Interface mutations in a helical minibinder for SsrA-binding protein

The starting design was a 74-residue minibinder of three helices, set against SsrA-binding protein from Pseudomonadota. Its first and third helices flanked the target's C-terminal helix, while its second helix and the start of its third lay across neighbouring strands and loops. All structures and outcomes described here were computed predictions, untested by experiment.

Target sequence: MSIIDNRKAFHDYFIEETYEAGLVLEGWEVKAIRAGRANIKEAYVILRGEELFILGMHISALQSASTHVETDPVRTRKLLMHAKEIAKLIGKVERAGFTLVPLDLHYAKGRIKATIGLAKGKKQYDKRESEKERDWERDKARLMRVKT

Starting binder: SEMEEIRLVVLKLLEVSDDPDIRRRARQLLRRVDVVIEAMGKGVSEFALRPLIRQYKVELSGLIREFLRIRAAQ

Along the target helix, nonpolar binder side chains covered target W136 and L143, bordered by salt bridges to target E133, D139 and K140. On the strands and loops, the binder met target Y44, L55 and V74 and paired charges with target R48, E70 and D72. Each variant was compared with its parent, the best design up to that point.

1. E15R reversed the charge of a first-helix glutamate that rested against target T148. The mutation was predicted to be harmless but no improvement, and it was not kept. The arginine only grazed T148, suggesting that this contact at the target's tip mattered little.

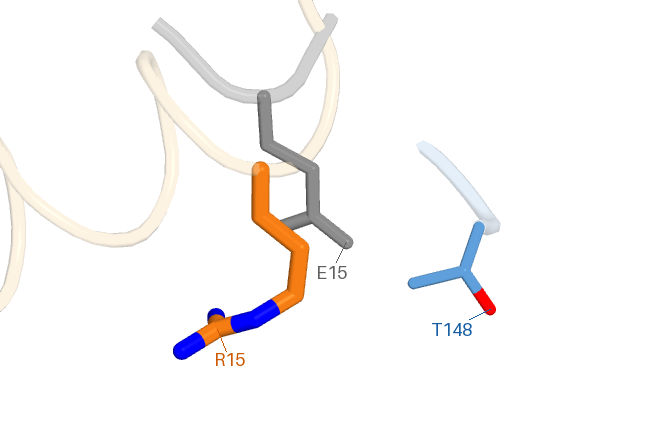
Binder mutation E15R, with the old side chain in gray, the new one in orange and target T148 in blue. Only one of the repeated predictions is pictured each time, with dashes for its possible hydrogen bonds; some don't hold up in repeat predictions, and the text doesn't count them.

2. E5D shortened a first-helix glutamate that paired with target K140 near the acidic target E137, and R71F replaced a third-helix arginine lying on target V146. The predicted effect was neutral, so the parent stood. The aspartate made no lasting contact, while the phenylalanine still met V146. Relief of repulsion may have offset the lost salt bridge.

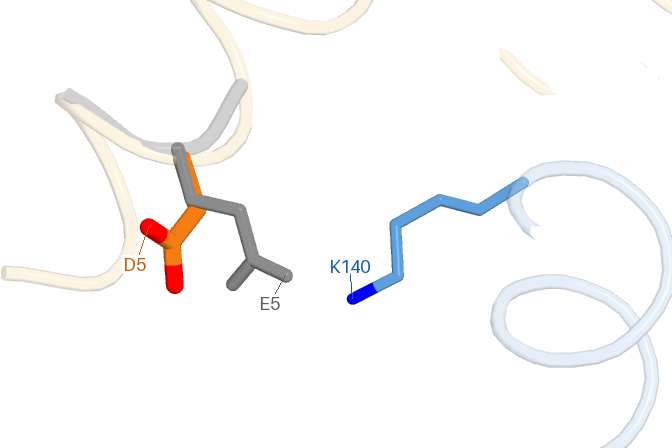
E5D beside target K140.

3. F67L removed a third-helix aromatic ring that covered target L143 and V146. This was predicted to be harmless, without displacing the parent. The leucine scarcely reached L143 and no longer met V146, so the ring appeared dispensable, perhaps because other binder residues also covered both.

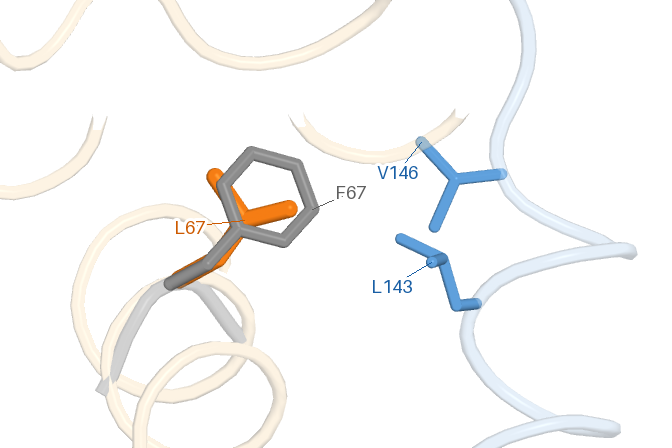
F67L with target L143 and V146.

4. K12T and V16W altered the first helix, where the lysine lay against target L143 and M144 and hydrogen-bonded to the backbone of target V146, and the valine touched V146. The pair made no appreciable difference to the prediction and was dropped. The backbone bond disappeared, but both new residues kept the earlier packing and reached target K147, possibly an even exchange.

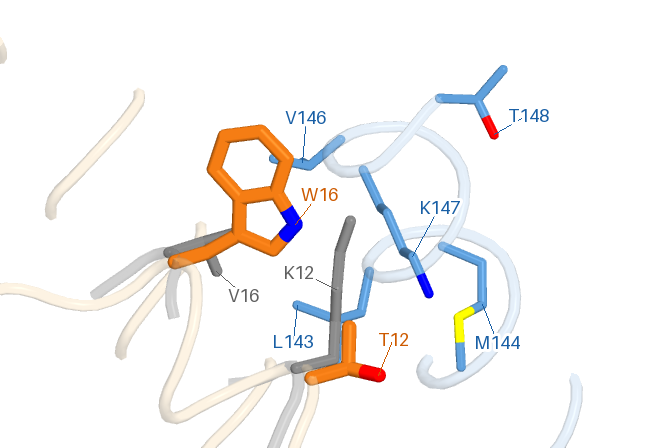
K12T and V16W among target L143, M144, V146, K147 and T148.

5. Q28Y replaced a second-helix glutamine that touched target D72 and V74. Predicted to be neither helpful nor harmful, it was left behind. The tyrosine rested on target D72 and P73, apparently trading one loop contact for a comparable one.

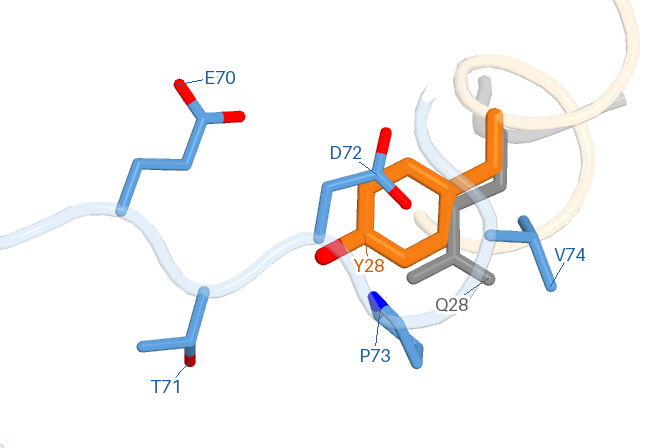
Q28Y next to target residues E70 to V74.

6. R32I exchanged a second-helix arginine spanning target L55 and V74 for a shorter, branched side chain. It was predicted to be harmful and was discarded. The isoleucine reached only L55. Elsewhere, binder E38 stopped packing against target R48, and binder Q55 lost its hydrogen bond to the backbone of target E42. The arginine's reach may have helped to seat this whole side of the binder.

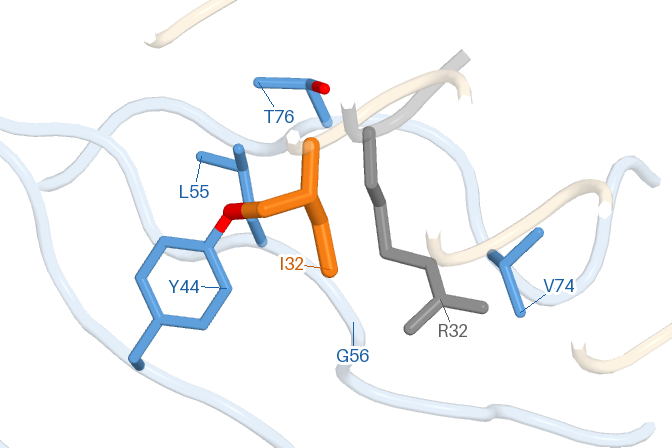
R32I with target Y44, L55, G56, V74 and T76.

7. R71Q removed the charge from the third-helix arginine that leaned on target V146. The change was predicted to be harmless, and the parent remained. The glutamine only brushed V146, which, together with the earlier phenylalanine, suggested an undemanding position.

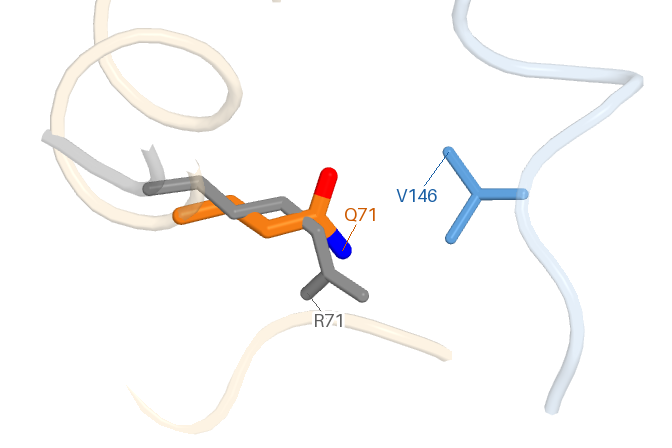
R71Q near target V146.

8. K12N shortened the lysine that met target L143, M144 and the V146 backbone. The prediction was essentially unchanged, and the mutation was not retained. The asparagine touched target M144 and hydrogen-bonded to target K147, which also formed a salt bridge with binder E15. The target's tail seemed to accept alternative polar arrangements.

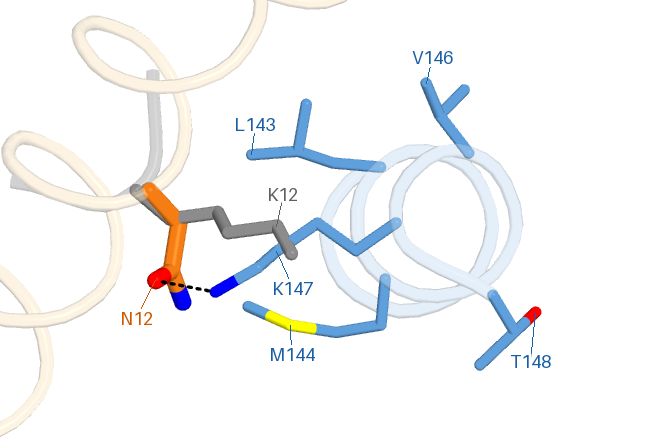
K12N among target L143, M144, V146, K147 and T148.

9. E38V replaced a second-helix glutamate salt-bridged to target R48, and S61T added a methyl group to a third-helix serine hydrogen-bonded to target D139. Together they were predicted to be harmful and were rejected. The valine found no stable partner, and the threonine touched D139 without the hydrogen bond. Either polar loss could have been responsible, since neither mutation was tried alone.

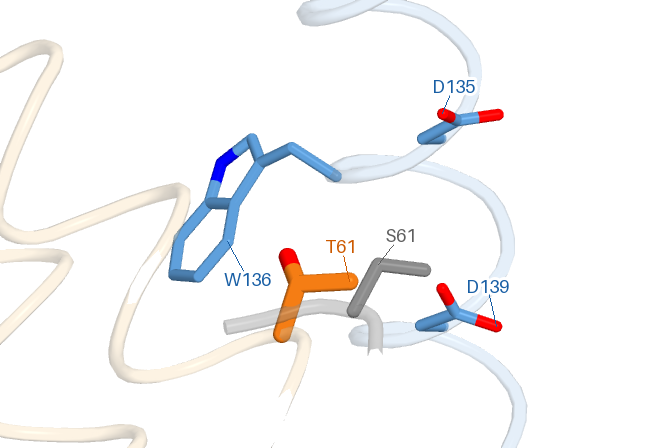
S61T with target D135, W136 and D139.

10. V35F enlarged a second-helix valine that sat on target R48, L55 and T76. The mutation was predicted to be very helpful, and this variant became the parent. The phenylalanine preserved those contacts and extended to target I46 and F53. Its ring probably filled a largely hydrophobic patch on the strands that valine had only partly covered.

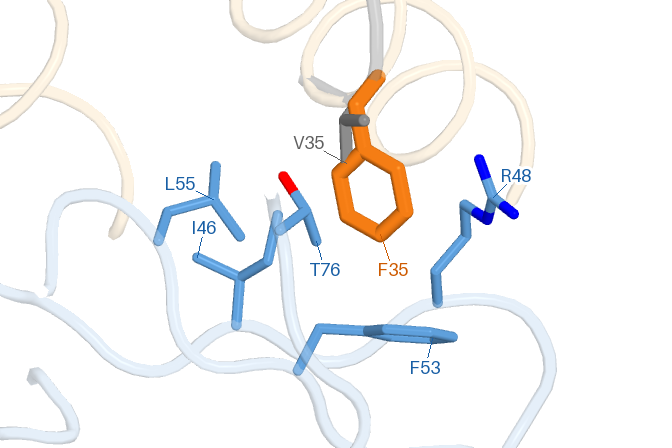
V35F with target I46, R48, F53, L55 and T76.

11. F35R put a charged side chain in place of the ring on that patch, while R65H replaced a third-helix arginine salt-bridged to target D139. The combination was predicted to be severely harmful and was abandoned. The binder shifted, leaving its R35 in glancing contact with target D72 and V74 and breaking the salt bridges from its R31 to target E70 and D72. The histidine hydrogen-bonded to D139. The cost of burying a charge beside target R48 was a plausible cause, though R65H could have contributed.

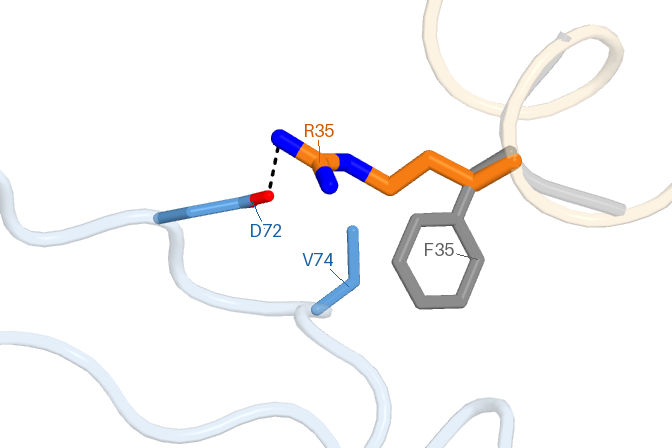
F35R near target D72 and V74, with the old binder laid onto the new pose.

12. S17T changed a binder loop serine that had no persistent contact with the target. It was predicted to be inconsequential and was not adopted. The threonine likewise stayed clear of the target, which probably accounted for the lack of effect.

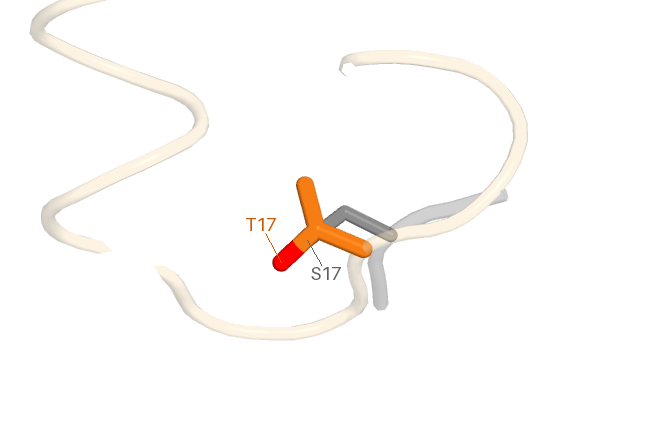
S17T, with no target residue close enough to be drawn.

13. E15A trimmed the glutamate resting on target T148, and M40E replaced a second-helix methionine that had no regular target partner. The pair was predicted to be helpful, and both joined V35F in the new parent. The alanine hardly met T148 and the new glutamate stayed off the interface, while binder K12 gained a hydrogen bond to the backbone of target M144. These small changes did not clearly explain the gain, and neither mutation could be credited separately.

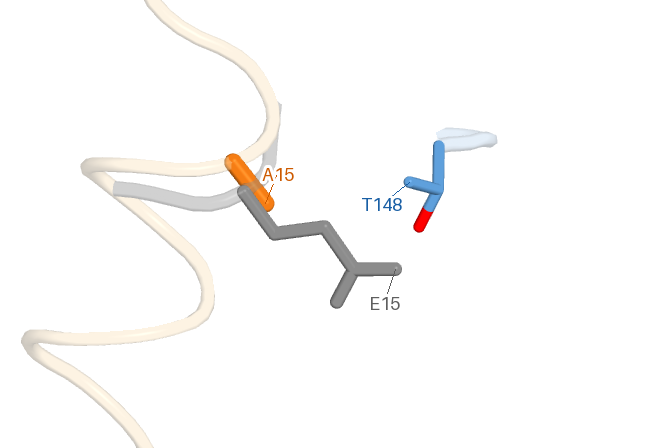
E15A beside target T148.

14. K12Q replaced the lysine, which now bonded to the backbone of target M144 and V146 while lying along target L143 and M144. This mutation was predicted to be harmless, but it offered no advantage and was not kept. The glutamine retained the packing and bonded to the backbone of L143 and V146, suggesting that a positive charge was unnecessary here.

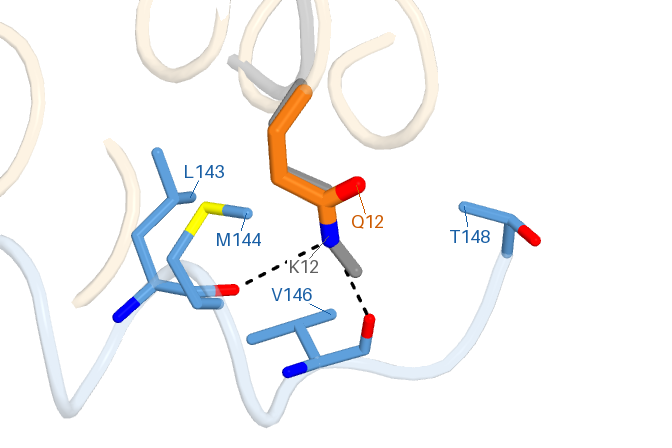
K12Q with target L143, M144, V146 and T148.

15. P51W introduced a bulky ring early in the third helix, where proline sat against target Y44. The predicted effect was harmful, and the proline stayed. The tryptophan touched target E42 and Y44, and nearby binder residues gained contacts with target I46, L47 and T99. However, binder F47 left target G97, and binder Q55 lost its bond to the E42 backbone. The added bulk may have forced a less favorable local fit despite the new contacts.

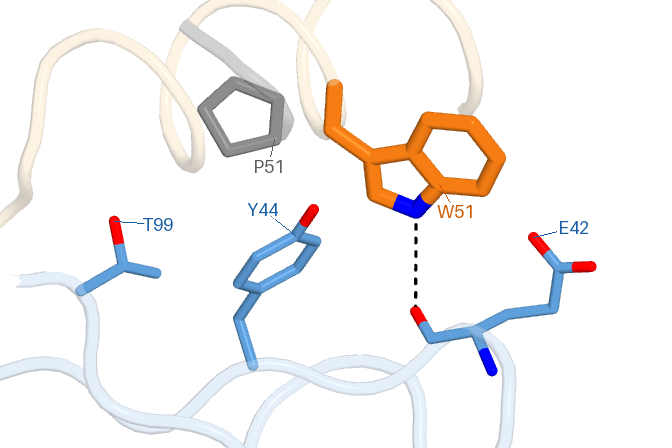
P51W with target E42, Y44 and T99.

16. F35V returned valine to the strand patch covered by phenylalanine, and L52I altered a third-helix leucine touching target Y44. These mutations were predicted to be strongly harmful and were not carried forward. The isoleucine still met Y44, whereas the valine fell short of target I46 and F53. Given the effect of V35F alone, loss of the ring was the likely main cause.

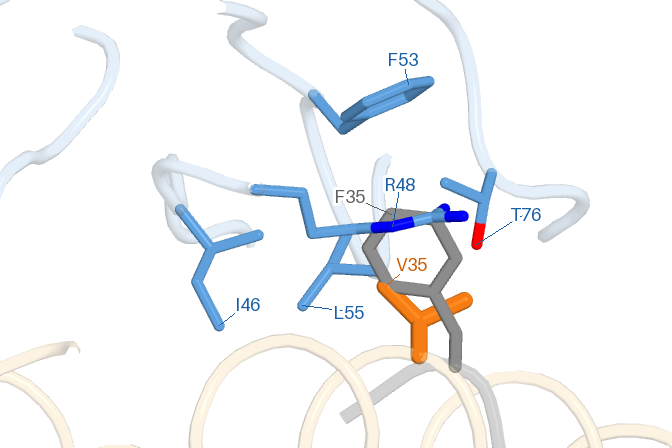
F35V with target I46, R48, F53, L55 and T76.

17. E38D shortened the glutamate paired with target R48, and F67Y added a hydroxyl to the ring on target L143 and V146. The pair was predicted to be harmless, leaving the parent in place. The aspartate gave up the packing but kept the salt bridge, and the tyrosine kept the ring's contacts. Charge thus seemed more important than length at binder position 38.

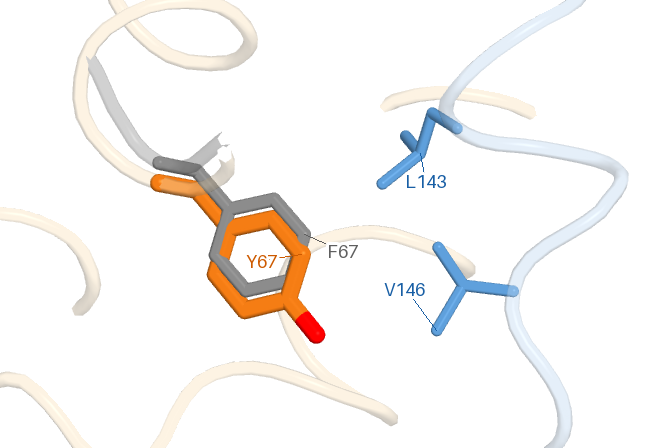
F67Y beside target L143 and V146.

The best design overall was variant 13, which carried E15A, V35F and M40E. It was predicted to be far better than the starting design, and its interface was modelled with confidence.

Final binder: SEMEEIRLVVLKLLAVSDDPDIRRRARQLLRRVDFVIEAEGKGVSEFALRPLIRQYKVELSGLIREFLRIRAAQ

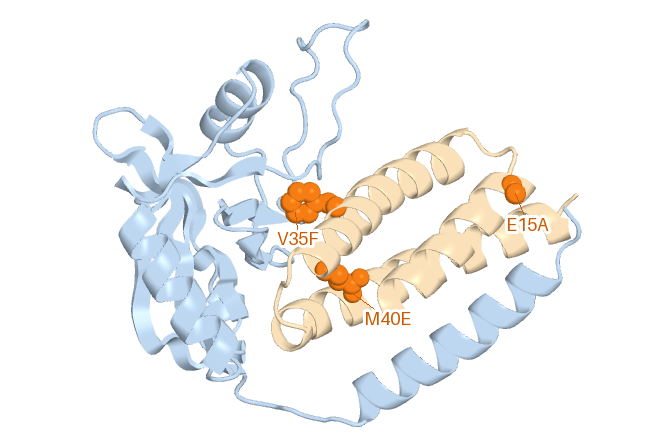
The final complex, with the target in pale blue, the binder in pale orange and the side chains changed by E15A, V35F and M40E as orange spheres.

The predictions most clearly favored a large hydrophobic side chain at binder position 35, where phenylalanine covered target I46, R48, F53, L55 and T76. Around it, they favored a long arginine at binder position 32 and a compact proline at 51. Paired mutations gave weaker support for an acid at 38 facing target R48, a hydrogen-bonding serine at 61 facing target D139, and alanine at 15 combined with glutamate at 40. Binder I6, V9, L13, L60 and I64 supplied nonpolar cover for target W136 and L143, although they were never varied. Binder positions 12, 16, 67 and 71, near the target's tail, tolerated substitution without gain. The changes to avoid, according to the predictions, were a small or positively charged residue at 35, a short branched one at 32, a bulky one at 51, and the joint loss of the polar contacts at 38 and 61.